# Nanobody design against an archaeal K Homology domain-containing protein

Target, an archaeal K Homology domain-containing protein: MRVERINIPKERIAPAIGAGGEVRERIEGETGVELDFDSETGLVMIKGKEENPVGLMTARDVIKAIGRGFSPEKAFGLFNEEIYLDAIDITRYSGKSKKAKTRLKGRVIGRDGKTRRLIEEYTDTSLSIYGKTVACIGFPEKVQVVREAVHMLLDGAPHSAVYNFLEEKKEEAEKPLELWK

Starting nanobody, numbered sequentially: QVQLVESGGGSVQAGGSLRLSCAASGSTSGIVLVGWFRQAPGKEREGVAALSVRDGKTYYANSVKGRFTVSLDNAKNTVYLQMNSLKPEDTALYYCAAFAFIRGSSGGFEEIQYWGQGTQVTVSA

A model of the two together, with the target as the first chain:
Amino acid sequence: MRVERINIPKERIAPAIGAGGEVRERIEGETGVELDFDSETGLVMIKGKEENPVGLMTARDVIKAIGRGFSPEKAFGLFNEEIYLDAIDITRYSGKSKKAKTRLKGRVIGRDGKTRRLIEEYTDTSLSIYGKTVACIGFPEKVQVVREAVHMLLDGAPHSAVYNFLEEKKEEAEKPLELWK
Amino acid sequence: QVQLVESGGGSVQAGGSLRLSCAASGSTSGIVLVGWFRQAPGKEREGVAALSVRDGKTYYANSVKGRFTVSLDNAKNTVYLQMNSLKPEDTALYYCAAFAFIRGSSGGFEEIQYWGQGTQVTVSA
């Protein structure tokens, strides 16, 4: 029996359990692990058989995604082993400044959420801007496009440059024989 | 991490057929696109056919559309190129290629291209 420990924000424990425990049960059923939640500390213990390392890793990623602000429904995409979770630490750009962090998060979200929605639509991914991270769920090649777009935003690039970049990557994906230049 | 080995090349008369095979060995995790490229003497390498591992969608150069078929056998980790109605202008060294994204050291994903050594196809008039 192997035990993994992960901390998530305390306020995310309730979403990770779900009303009536249905989120916990879904994770346990899909991965074969046992979950133990501590709402006082935000600790989640993930208990699994040593012969089930994939189930342990998947459960950890789903819990991490919920902790990064994703709804359980979006986090469940990670049950597909071809779907990946990625997170960018905003404080690498903002430093310790709360004001800078808030401003950079605003750049990624955009007015009325427009920038976040456009990134998601161009790449067929899900984004969550929560706490000090920008997190993304999707296929690895799409997640990498998102990662680059988010880095551009955090570096201060004009939003138009970011949208042009996203458009270029979408067009390249439609012409794969030209991908290997 | 991935090695690609082509086979099935040879000489054939115009109108004939050949089937190229590309066996993949090693860790194929992260591969999203596999395909065939070719290079004729004195010309640049060009894409011939590709297959998306995610959804099975296929892509063809206009010059081979309707004559060539790319396919994948996941059980054998082998990509095939069925070449029908061959023409002298199809004469080239044919390469198998795989395009992957794998987790990098910095937490992002890195682009990696794997190429085979090539197999010669010669089509005589």

None of these binders was made or assayed; all structures and binding effects are computed predictions.

## CDR3 and the target's C-terminal region

The first candidate made two CDR3 replacements, F99I and F101Y, where the phenylalanines had rested on target W180 and E141, respectively. Predicted affinity rose sharply, and this became the baseline. I99 reached both target L179 and W180, while Y101 stayed on E141. Binder A98 and Q113 gained hydrogen bonds to the target's last residues, suggesting that the pair seated this tail better.

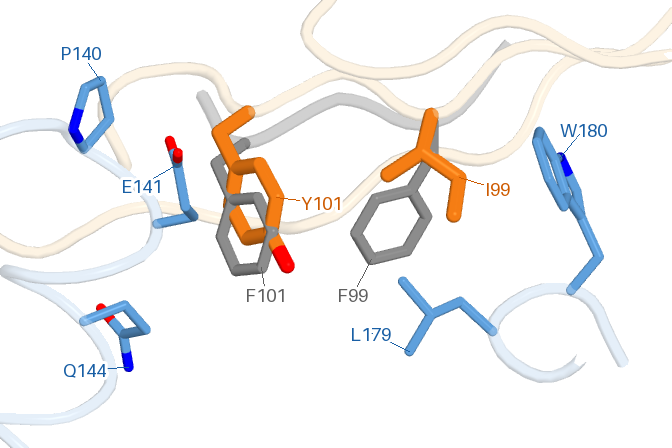
F99I and F101Y near target E141, L179 and W180, with old side chains gray, new ones orange and target residues blue. Dashes in these pictures mark polar contacts in a single prediction; the description keeps to bonds found in a majority of the models.

Next came L33E, Y101N, F109N and Y114F. L33 had touched target P176 and W180, Y101 had met E141, F109 had lain against Y84, P140, V143 and Q144, and Y114 had grazed W180. The set was expected to reduce affinity greatly. No reliable pose emerged, perhaps because polar groups had displaced so much hydrophobic surface.

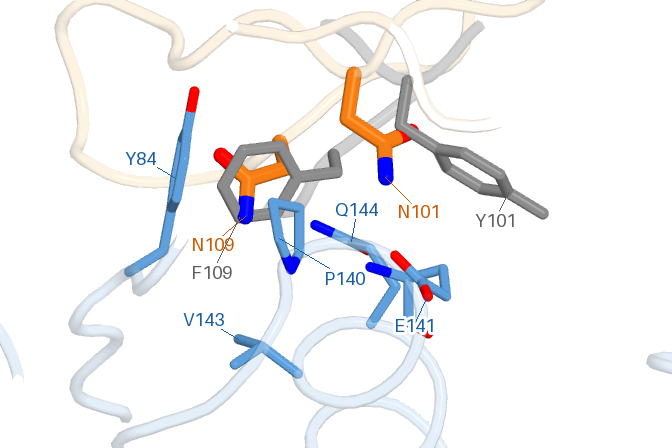
F109N and Y101N with target Y84, P140, E141, V143 and Q144.

A97V enlarged a residue touching target W180, while F109L removed the ring from the target's Y84, P140 and V143 patch. This candidate was inferior by the score. Both side chains kept their packing partners, but backbone hydrogen bonds from binder 109 to target Q144 and binder A98 to W180 disappeared. Hydrophobicity alone apparently did not ensure a good fit.

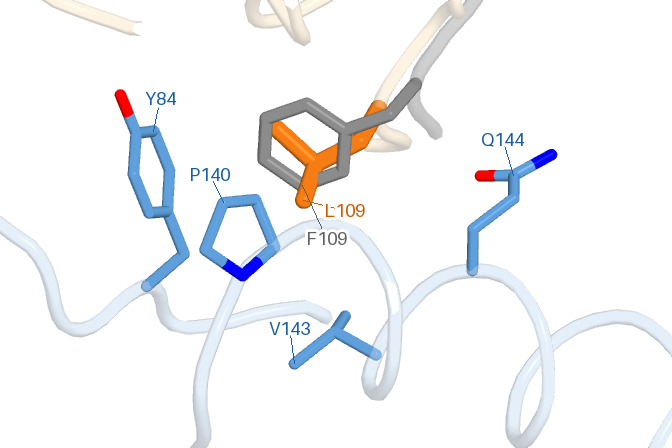
F109L beside target Y84, P140, V143 and Q144.

Y101H and R103M altered the ring on target E141 and the arginine hydrogen-bonded to the target's L85 backbone. Together they were predicted to impair binding severely. H101 gained a hydrogen bond to E141, and M103 settled on target Y84 and P140, but binder F109 lost Y84. Methionine may have competed for that surface while giving up arginine's polar anchor.

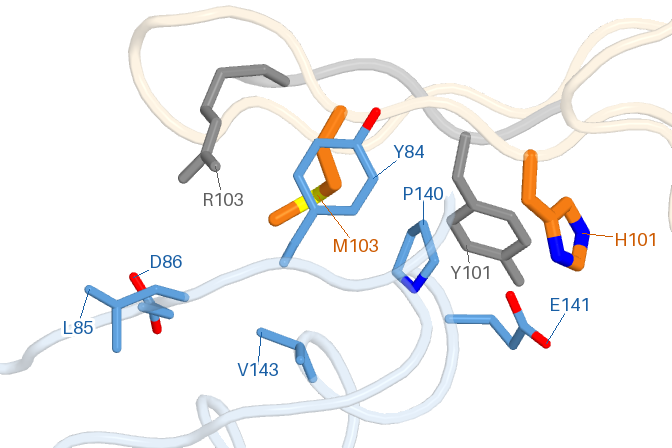
R103M and Y101H near target Y84, L85, P140 and E141.

## CDR1 beside P176 and W180

One candidate combined L33F, V34D, G35Q and S106R. L33 had contacted target P176 and W180, V34 and G35 had brushed W180, and S106 had made a backbone hydrogen bond to R147. Predicted affinity hardly moved, so the baseline stayed. Q35 bonded to the target's P176 backbone and F33 kept P176, but binder residues 33 and 97–99 lost contacts with W180. Gains and losses may have cancelled.

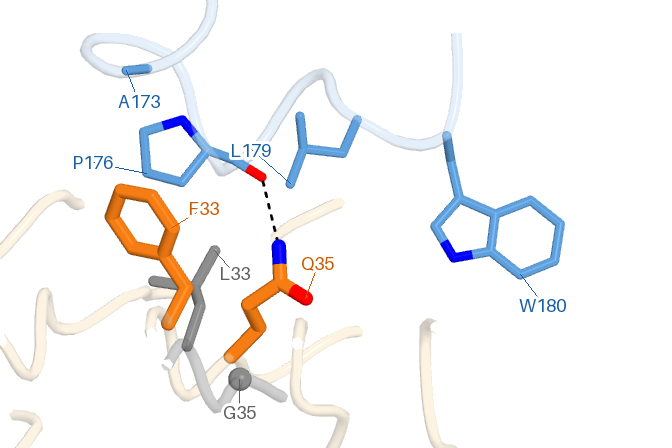
L33F and G35Q near target P176, L179 and W180.

V32Y enlarged a residue that scarcely reached target E141, and L33V shortened the leucine on P176 and W180. The pair was expected to enhance affinity and was carried forward. Y32 spanned target E141 and L179, V33 kept W180, and binder Y101 added target P140 and Q144. The larger ring plausibly filled space between the target's E141 helix and its tail, with the smaller neighbor making room.

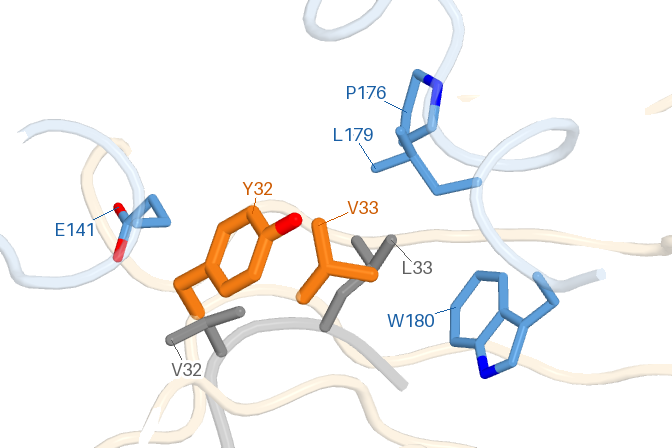
V32Y and L33V with target E141, P176, L179 and W180.

## The Y84 strand and the CDR2 edge

R103Y and F109Y changed the arginine bonded to target L85 and D86 and the ring on the Y84 patch. Predicted affinity fell. Y103 found no stable partner, while Y109 lost target V143 and the backbone hydrogen bond to Q144. Tyrosine could not reproduce the salt bridge, and a hydroxyl at 109 may have suited the nonpolar patch poorly.

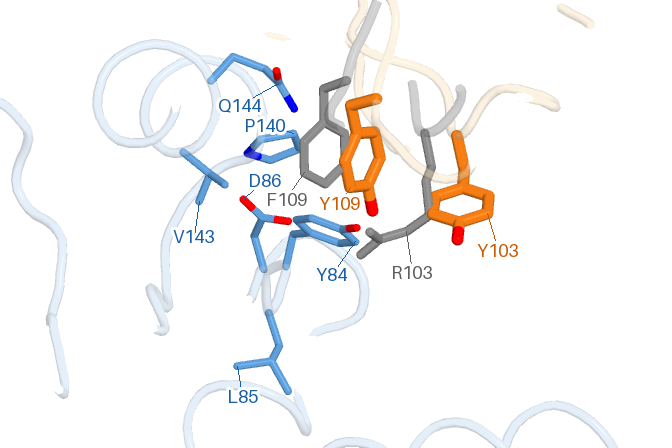
R103Y and F109Y beside target Y84, L85, D86, V143 and Q144.

Y59G removed a CDR2 ring from target P176, alongside G108N at a position skimming D86, Q144 and R147. By the score, the candidate was level with the baseline, which was retained. Both new residues made only faint contact. A new salt bridge from binder K57 to target E174 may have offset lost polar contacts, including binder R103's bridge to D86.

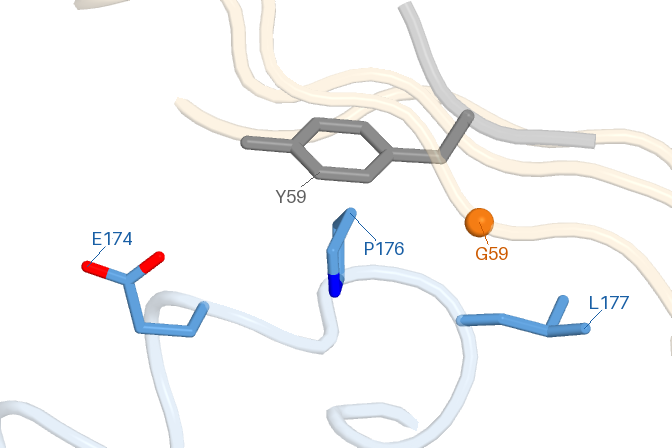
Y59G near target E174, P176 and L177.

## Around E141 and L179

Y32V and Y101F replaced the tyrosine spanning target E141 and L179 and the one covering P140, E141 and Q144. The pair was predicted to impair binding. V32 no longer reached L179, and F101 lost Q144, so reduced coverage was the likely cost.

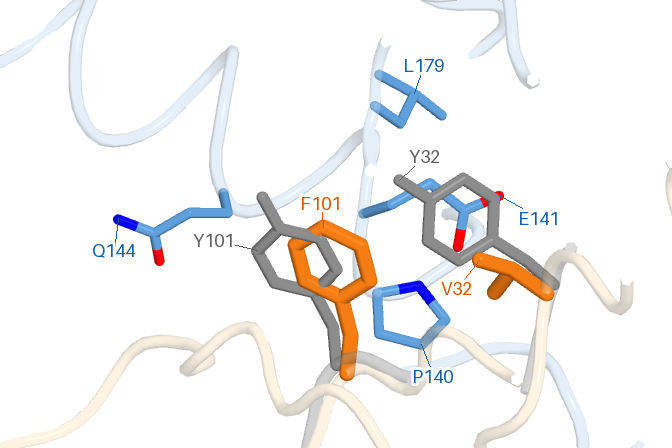
Y32V and Y101F with target P140, E141, Q144 and L179.

Y32V was then paired with I99L; both original residues had touched target L179, and I99 also W180. Affinity was expected to drop here too. Neither new side chain reached L179, and binder Q113 lost its hydrogen bond to that residue's backbone. The shared Y32V could explain both results, leaving leucine's own effect uncertain.

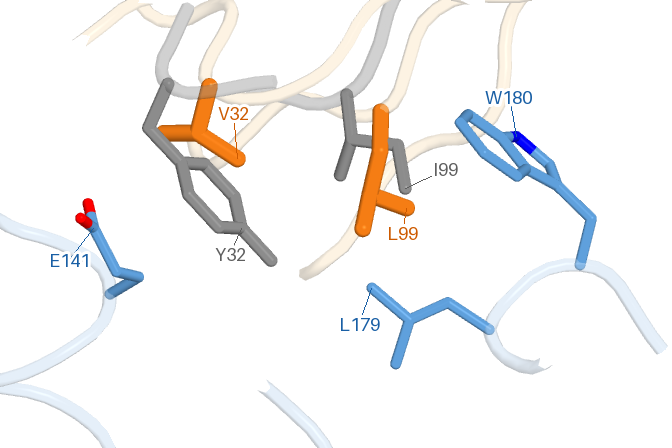
Y32V and I99L near target E141, L179 and W180.

## Across the strand and the tail

A50N, A98G, R103Q and F109Y came together. A50 had sat on target P176 and L177, A98 had grazed W180, R103 had held L85 and D86, and F109 had covered the Y84 patch. The candidate was far inferior by the score. N50 kept alanine's partners, but Q103 had no lasting contact. Y109 bonded to the target's L85 backbone and left P140 and Q144, while binder Q113 lost its tail contacts. Disruption at both sites probably contributed.

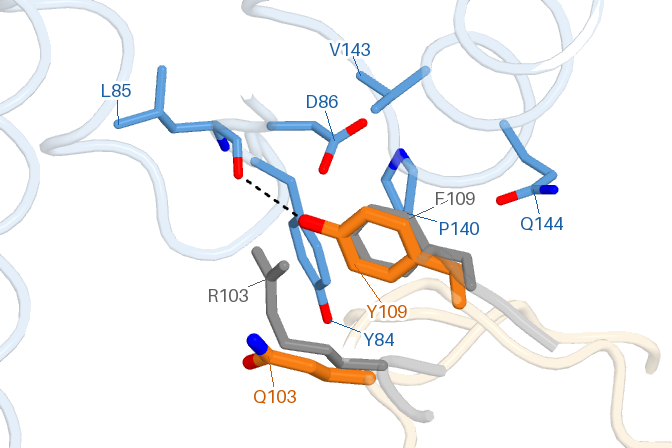
R103Q and F109Y with target Y84, L85, D86, P140 and Q144.

S29H changed a serine lightly touching target E82 and Y84, and Q113R a glutamine that bonded to the L179 backbone and lay on W180. Predicted affinity declined. H29 met target E81, and R113 kept glutamine's contacts while adding a hydrogen bond to the W180 backbone. These contacts did not explain the decline.

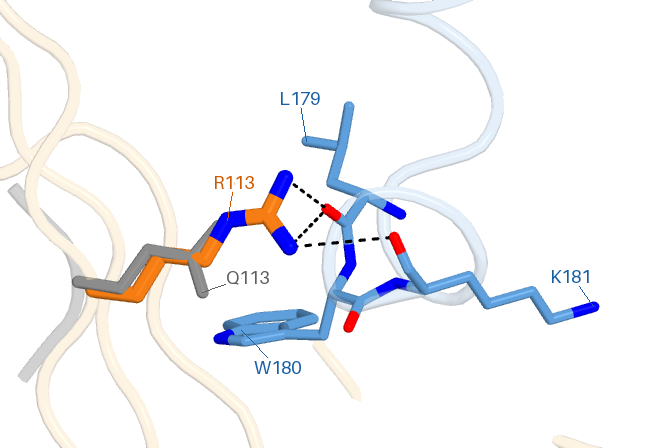
Q113R beside target L179, W180 and K181.

Y59P, I99N, Y101L and R103A replaced residues contacting, in order, target P176, the L179–W180 pair, the E141 helix, and L85 with D86. A large loss of affinity was predicted. The complex could not be placed with confidence, probably because several anchors changed at once.

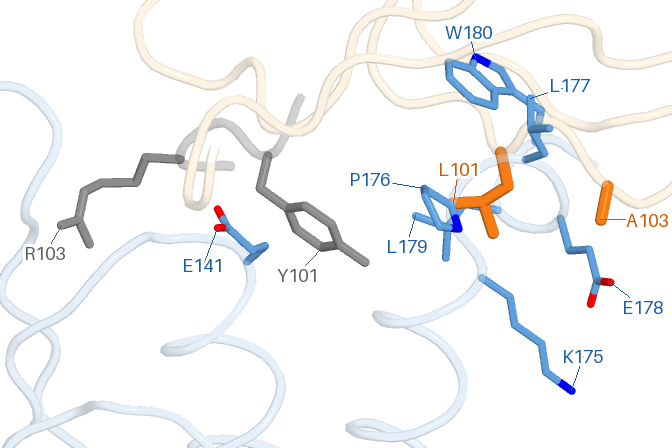
Y101L and R103A, with the variant laid onto the baseline pose, shown with target E141 and K175–W180.

S29F put a ring at the marginal contact with target E82 and Y84, while Y32S removed the one bridging E141 and L179. The pair was expected to reduce affinity substantially. F29 touched target E81, but S32 only skimmed E141, and binder Y101 lost target Q144. A peripheral ring apparently could not substitute for the central one.

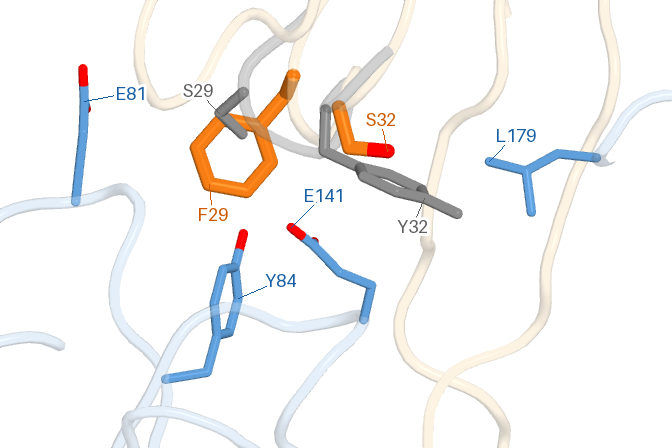
S29F and Y32S near target E81, Y84, E141 and L179.

## CDR3 polar contacts and position 32

S105P, E111K and I112K changed residues with no persistent target contact, while Q113E changed the glutamine on target L179 and W180. This candidate was superior by the score and became the baseline. K111 now bonded to the target's L179 backbone, and E113 bonded to the K181 backbone while staying on W180. P105 and K112 made no steady contact. Sharing the tail between two polar side chains may have helped, as might a proline-stiffened loop, but no replacement was tested alone.

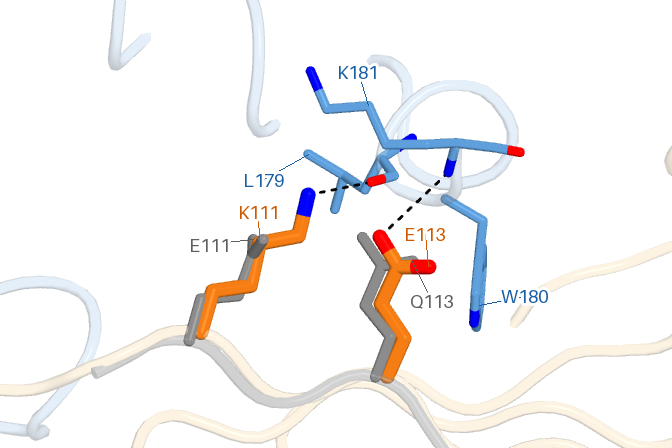
E111K and Q113E with target L179, W180 and K181.

Y32S and R103T shortened the residues holding target E141 and L179, and L85 and D86, respectively. They were predicted to impair binding. S32 kept only E141, T103 made no stable contact, and binder Y101 again lost target Q144. Both side chains were probably too short to span their sites.

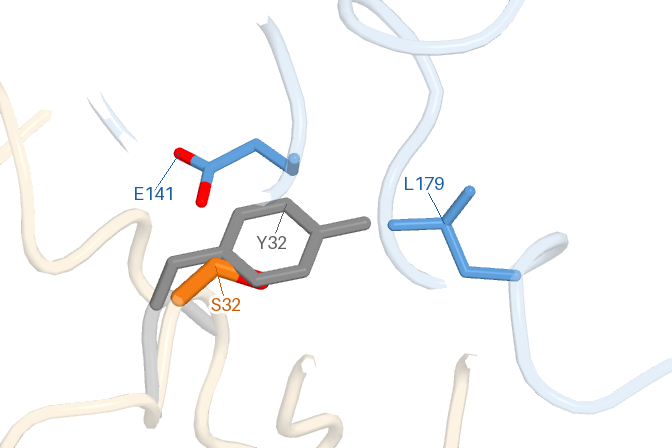
Y32S beside target E141 and L179.

## What the target wants from a binder

The best design carried V32Y, L33V, F99I, F101Y, S105P, E111K, I112K and Q113E. It had a confidently modelled interface and was far superior to the start by the score.

Final nanobody: QVQLVESGGGSVQAGGSLRLSCAASGSTSGIYVVGWFRQAPGKEREGVAALSVRDGKTYYANSVKGRFTVSLDNAKNTVYLQMNSLKPEDTALYYCAAIAYIRGPSGGFEKKEYWGQGTQVTVSA

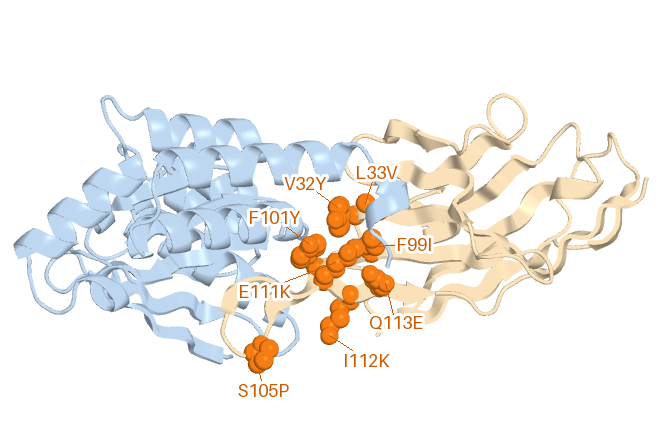
The final complex, with the target pale blue, the binder pale orange and side chains differing from the start as orange spheres.

The predictions favored a largely hydrophobic seat for target W180, built from binder V33, F37, A97, I99 and W115. Polar partners for the tail's backbone, K111 and E113, accompanied it. Around target E141, they favored tyrosines at binder 32 and 101, reaching L179 and Q144 respectively, and phenylalanine at 109 on target Y84, P140 and V143.

The target's acidic residues were met by binder arginines: R103 at D86 and the L85 backbone, and R54, never varied, at E82 and E141. Binder A50 and Y59 covered target P176, though Y59 appeared dispensable in one combination.

The predictions argued against shrinking Y32, replacing R103 or F109, or making several hydrophobic anchors polar at once. Extra contacts at binder 29 brought no evident benefit. Because every candidate combined replacements, these preferences remain inferences about individual positions.